User: The target is NosL, a nitrous oxide reductase accessory protein from Shewanella, and the design is a 76-residue minibinder.

Target: MKTTANLFRLRPWLAALLSGALLAGCGGEPQSQSQRLPVALERGDECHLCGMLIGTFPGPKGELYTKDSDRVKKFCSTRDLFSFLLDPEYLHQVKEVYVHDMGKSPWENPADDSFIDARSAWYVLGSTRDGAMGHTLASFGTEAAARSFMERFGGEVYRFEEIRLDML

Starting design: SILKHKLAITEIQIQVTKQLIERHKKLYREVAKSGDPKAEEKLARAGRLIIKNQIALILYQELRRILIILIKIFEQ

How does the design sit on the target?

Expert: Every structure and outcome here comes from prediction, and none has been measured. The binder's first helix makes most of the interface. Its I12 and Q13 meet target P88 and D87, its R23 pairs with target D80, and its L20, H24 and L27 cover a largely hydrophobic patch of target loop residues: L49, C50, M52, F57 and M133. From the second helix, binder R45 and L49 reach target G51 and M52.

User: What does the replacement A46->R do?

Expert: Binder A46, on the second helix, only grazes target M52. The variant is predicted to bind far more weakly than the starting design, our first baseline. No reliable pose emerges, perhaps because a long, charged side chain fits poorly beside the hydrophobic patch.

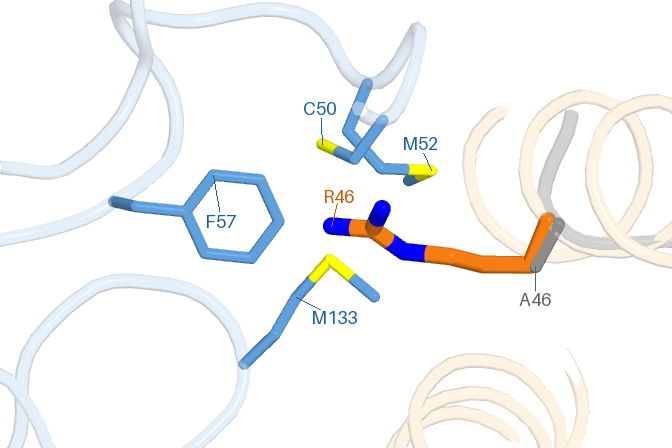
A46->R laid onto the baseline pose near target C50, M52, F57 and M133, with the old side chain gray, the new one orange and target residues blue. Throughout, dashed lines are the polar contacts of just the one model drawn; the text goes by what most predictions agree on, which may be fewer bonds.

User: And R45->A, next door?

Expert: Binder R45 forms a salt bridge with target E46, hydrogen-bonds to the backbone of target G51 and lies against target M52 and L53. The calculation strongly disfavors alanine and cannot place the binder with confidence. A methyl group presumably lacks both the reach and the polar tip these contacts need.

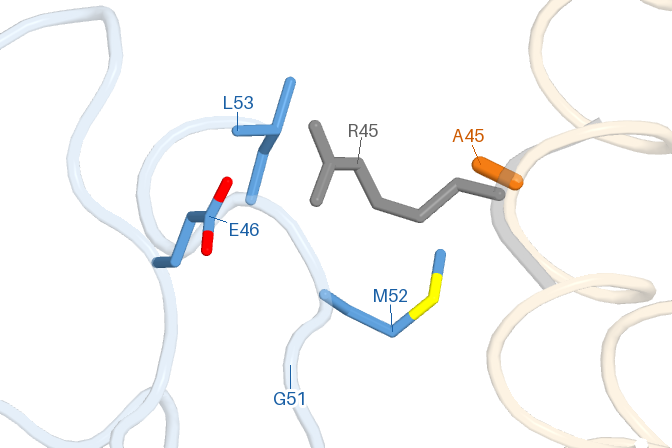
R45->A laid onto the baseline pose, with target E46, G51, M52 and L53.

User: How does R23->E fare?

Expert: Binder R23 pairs with target D80 and rests against target M133 and R79, despite sharing the latter's charge. Reversing the charge is expected to hurt badly. The pose becomes uncertain, suggesting that complementing D80 matters more than relieving repulsion from R79.

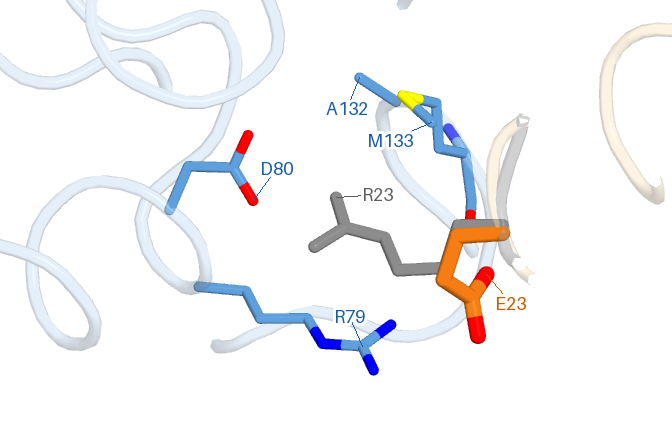
R23->E laid onto the baseline pose, with target R79, D80, A132 and M133.

User: What about I9->S?

Expert: Binder I9, early in the first helix, just brushes target P88 and E89. This variant is predicted to bind far more tightly and becomes the baseline. Serine hydrogen-bonds to target D87. Nearby, binder H5 meets target P88, binder K6 pairs with target E89 and binder I12 touches target D87, while binder R45 loses its packing against target E46 but keeps the salt bridge. A small hydrogen-bond donor probably lets the helix settle against this acidic loop.

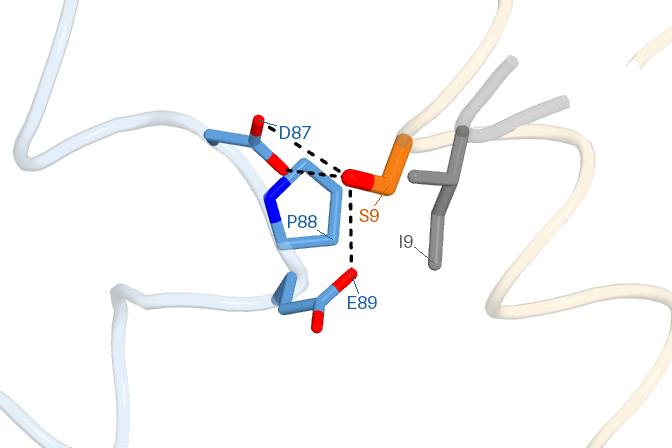
I9->S with target D87, P88 and E89.

User: What happens with L20->V?

Expert: Binder L20 sits against target L49 and C50. Valine is strongly disfavored by the calculation. It keeps the C50 contact but no longer reaches target L49, so length seems to matter here as well as hydrophobicity.

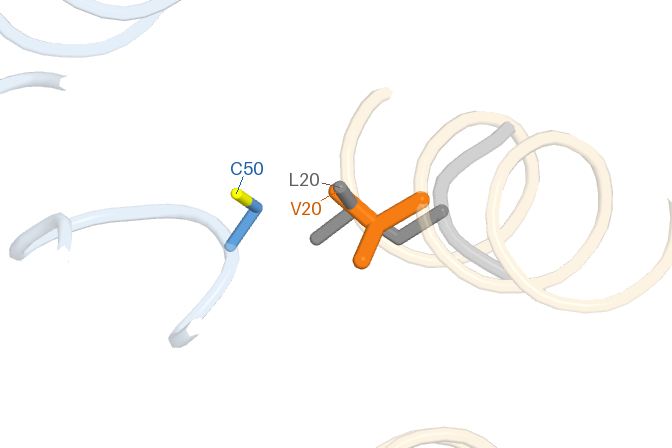
L20->V beside target C50, with the old binder laid onto the new pose.

User: And R23->F?

Expert: This replaces the binder arginine that pairs with target D80 beside R79 and M133. Predicted binding is much weaker, and no dependable pose is found. An aromatic ring could suit the methionine, but it cannot form the salt bridge, which is the likely problem.

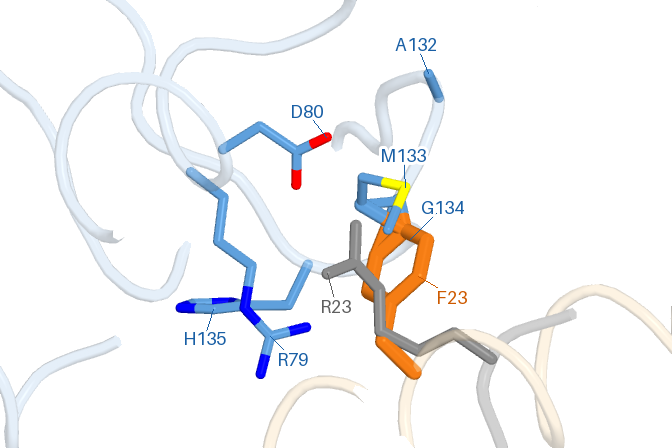
R23->F with target R79, D80 and A132 through H135.

User: What does H24->L change?

Expert: Binder H24 hydrogen-bonds to the backbone of target C50 and packs against target C50, M52 and M133. The variant is predicted to bind about as well, so the baseline keeps histidine. Leucine retains the methionine contacts and loses C50, while binder R23 gains a hydrogen bond to the backbone of target A132. These changes may roughly cancel.

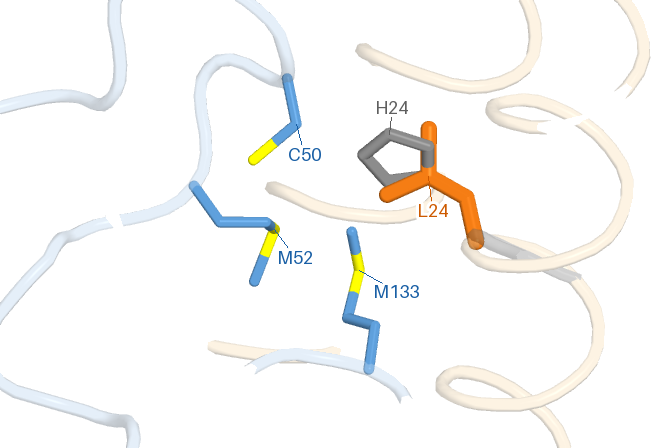
H24->L among target C50, M52 and M133.

User: How about K6->N?

Expert: In the baseline, binder K6 makes a salt bridge with target E89. The replacement is expected to hurt. Asparagine finds no lasting contact with the target, probably because it is shorter and uncharged.

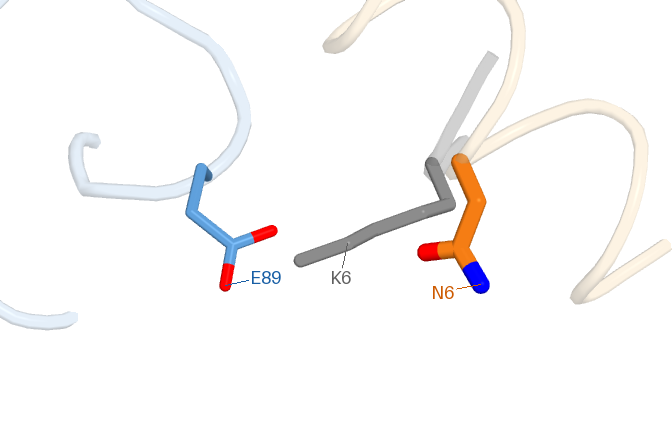
K6->N near target E89.

User: What does the R45->F trial show?

Expert: Binder R45 ties the second helix to target E46 and the G51 backbone while lying on target M52 and L53. Phenylalanine is predicted to bind far more weakly. It touches only M52, and the first helix also loses packing, between binder R23 and target R79 and between binder L27 and target F57. Together with the alanine result, this suggests that bulk cannot substitute for arginine's polar contacts.

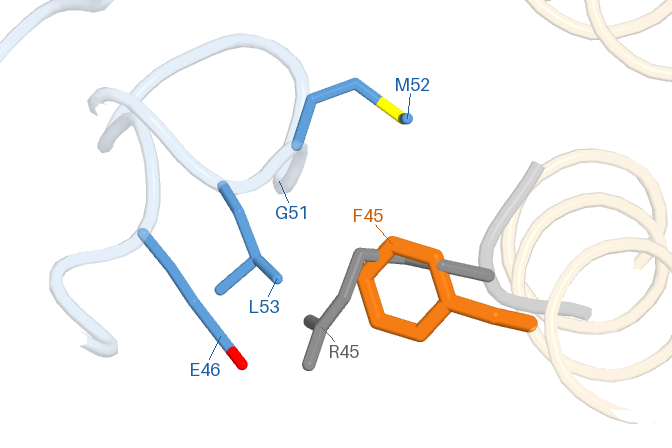
R45->F with target E46, G51, M52 and L53.

User: And L27->Y?

Expert: Binder L27 rests on target M52 and F57. Tyrosine is favored by the calculation and joins S9 in the baseline. It keeps those contacts and adds target M133, while binder R23 gains a hydrogen bond to the backbone of target A132. The broad ring likely covers this methionine and phenylalanine surface more fully.

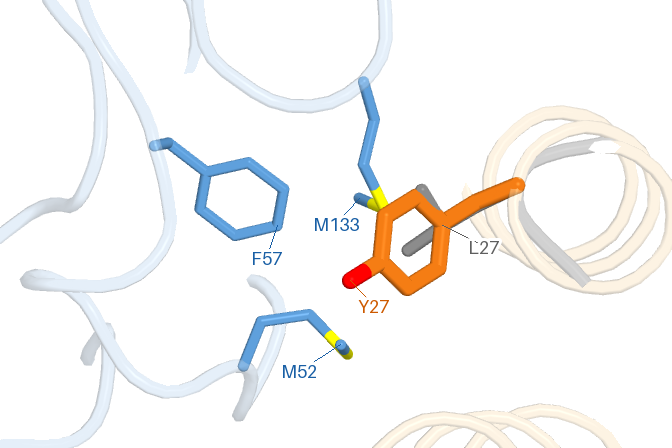
L27->Y with target M52, F57 and M133.

User: What comes of V16->E?

Expert: Binder V16 leans on target L49. Glutamate is expected to hurt severely, leaving no trustworthy pose. A plausible cause is the cost of burying a charge against leucine, with the acidic target D87 also in the neighborhood.

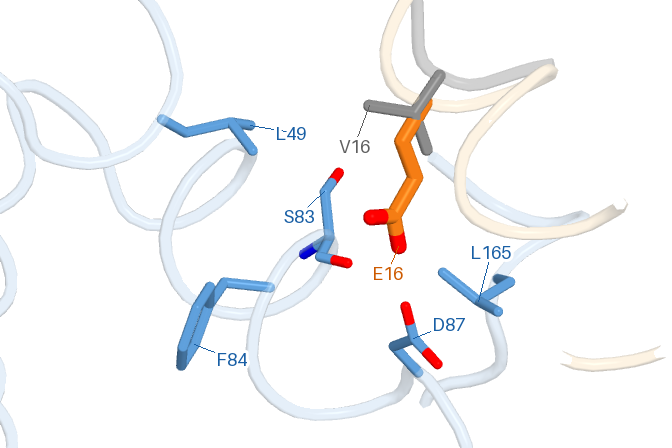
V16->E laid onto the baseline pose, with target L49, S83, F84, D87 and L165.

User: How does S9->E compare?

Expert: Binder S9 donates a hydrogen bond to target D87. The variant is predicted to bind more weakly. Glutamate gives up that bond and lies against target P88, while binder H5, I12 and V16 lose their packing with target P88, L165 and L49, respectively. Its size may unseat the helix, and its charge is probably unwelcome by an acidic loop.

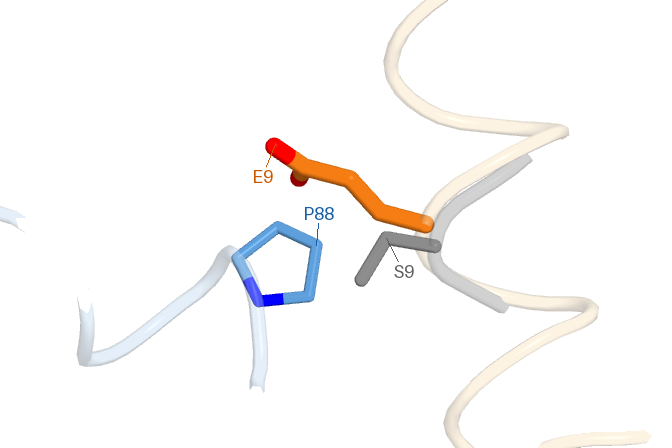
S9->E beside target P88, with the old binder laid onto the new pose.

User: What about R23->L?

Expert: Binder R23 now bonds to the backbone of target A132 as well as contacting target D80, R79 and M133. The calculation heavily disfavors leucine. It retains only the M133 contact, and binder H24 loses its own contact with that methionine. As with glutamate and phenylalanine, the likely cost is the loss of a long, positive partner for D80.

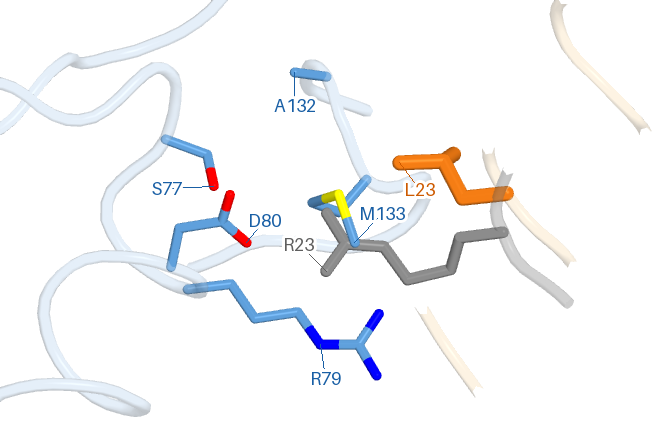
R23->L with target S77, R79, D80, A132 and M133.

User: And S9->Y?

Expert: This again replaces the binder serine bonded to target D87. Tyrosine is expected to hurt. It lies on target P88 and E89 without bonding to D87. Binder K6 loses its salt bridge, and binder H5 and I12 lose packing with target P88 and L165. A hydroxyl alone seems insufficient: like isoleucine and glutamate, tyrosine is probably too large here.

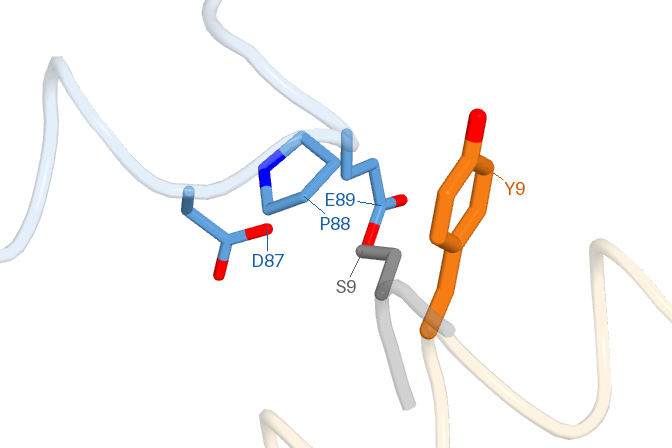
S9->Y with target D87, P88 and E89.

User: What does I12->E do?

Expert: Binder I12 packs against target P88 and L165. The variant is predicted to bind more weakly. Glutamate keeps those contacts but brings a negative charge close to target D87, so repulsion is the likely cause.

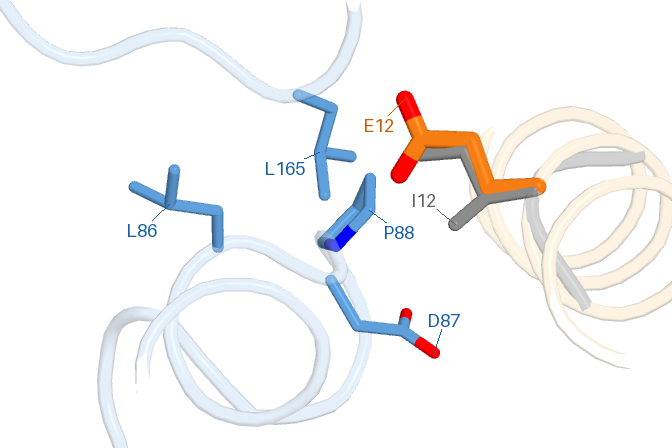
I12->E near target L86, D87, P88 and L165, with the old binder laid onto the new pose.

User: How does Q13->K fare?

Expert: Binder Q13 hydrogen-bonds to target D87. Lysine is expected to help and enters the baseline. It forms salt bridges with target D87 and E89, and binder V16 gains contact with target S83, although binder K6 loses its pairing with E89. A positive charge at position 13 appears well placed to serve both acids.

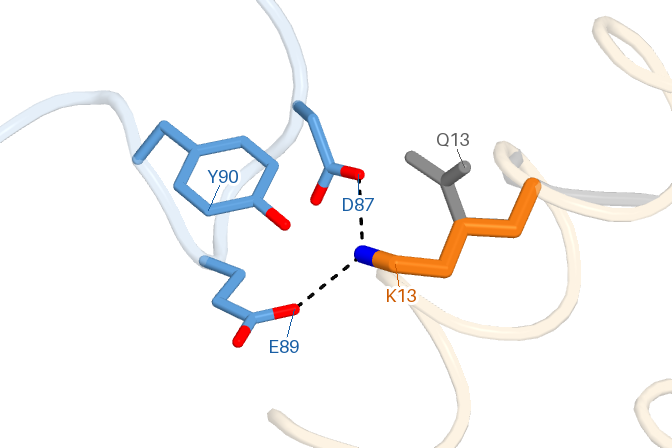
Q13->K near target D87, E89 and Y90, with the old binder laid onto the new pose.

User: Which design ranks best overall, and what does this target want?

Expert: The best carries I9->S + Q13->K + L27->Y. It is predicted to bind far more tightly than the start, with a confidently modelled interface.

Its sequence: SILKHKLASTEIKIQVTKQLIERHKKYYREVAKSGDPKAEEKLARAGRLIIKNQIALILYQELRRILIILIKIFEQ

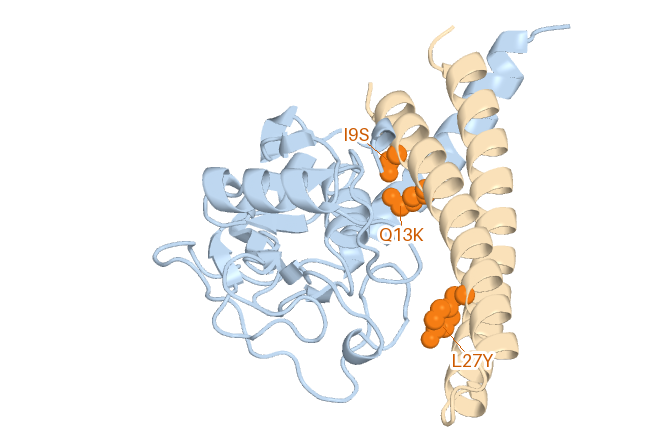
The whole final complex, with the target pale blue, the binder pale orange and side chains that differ from the start as orange spheres.

Facing the target's acidic D87 and E89 loop, the predictions favor a small hydrogen-bond donor at binder position 9 and lysine at 13. Binder K6 is preferred over asparagine while it pairs with E89, but its value alongside K13 is untested. Over the target's nonpolar surfaces, they favor hydrophobic side chains at binder 12 and 16, leucine's reach at 20 and tyrosine at 27, while 24 accepts histidine or leucine.

They also strongly favor keeping binder R23 and R45, which pair with target D80 and E46 and bond to nearby backbone. The things to avoid, by these predictions, are trading either arginine for a nonpolar side chain, putting acids at binder 9, 12, 16 or 23, adding bulk at 9, shortening 20, and placing arginine at 46.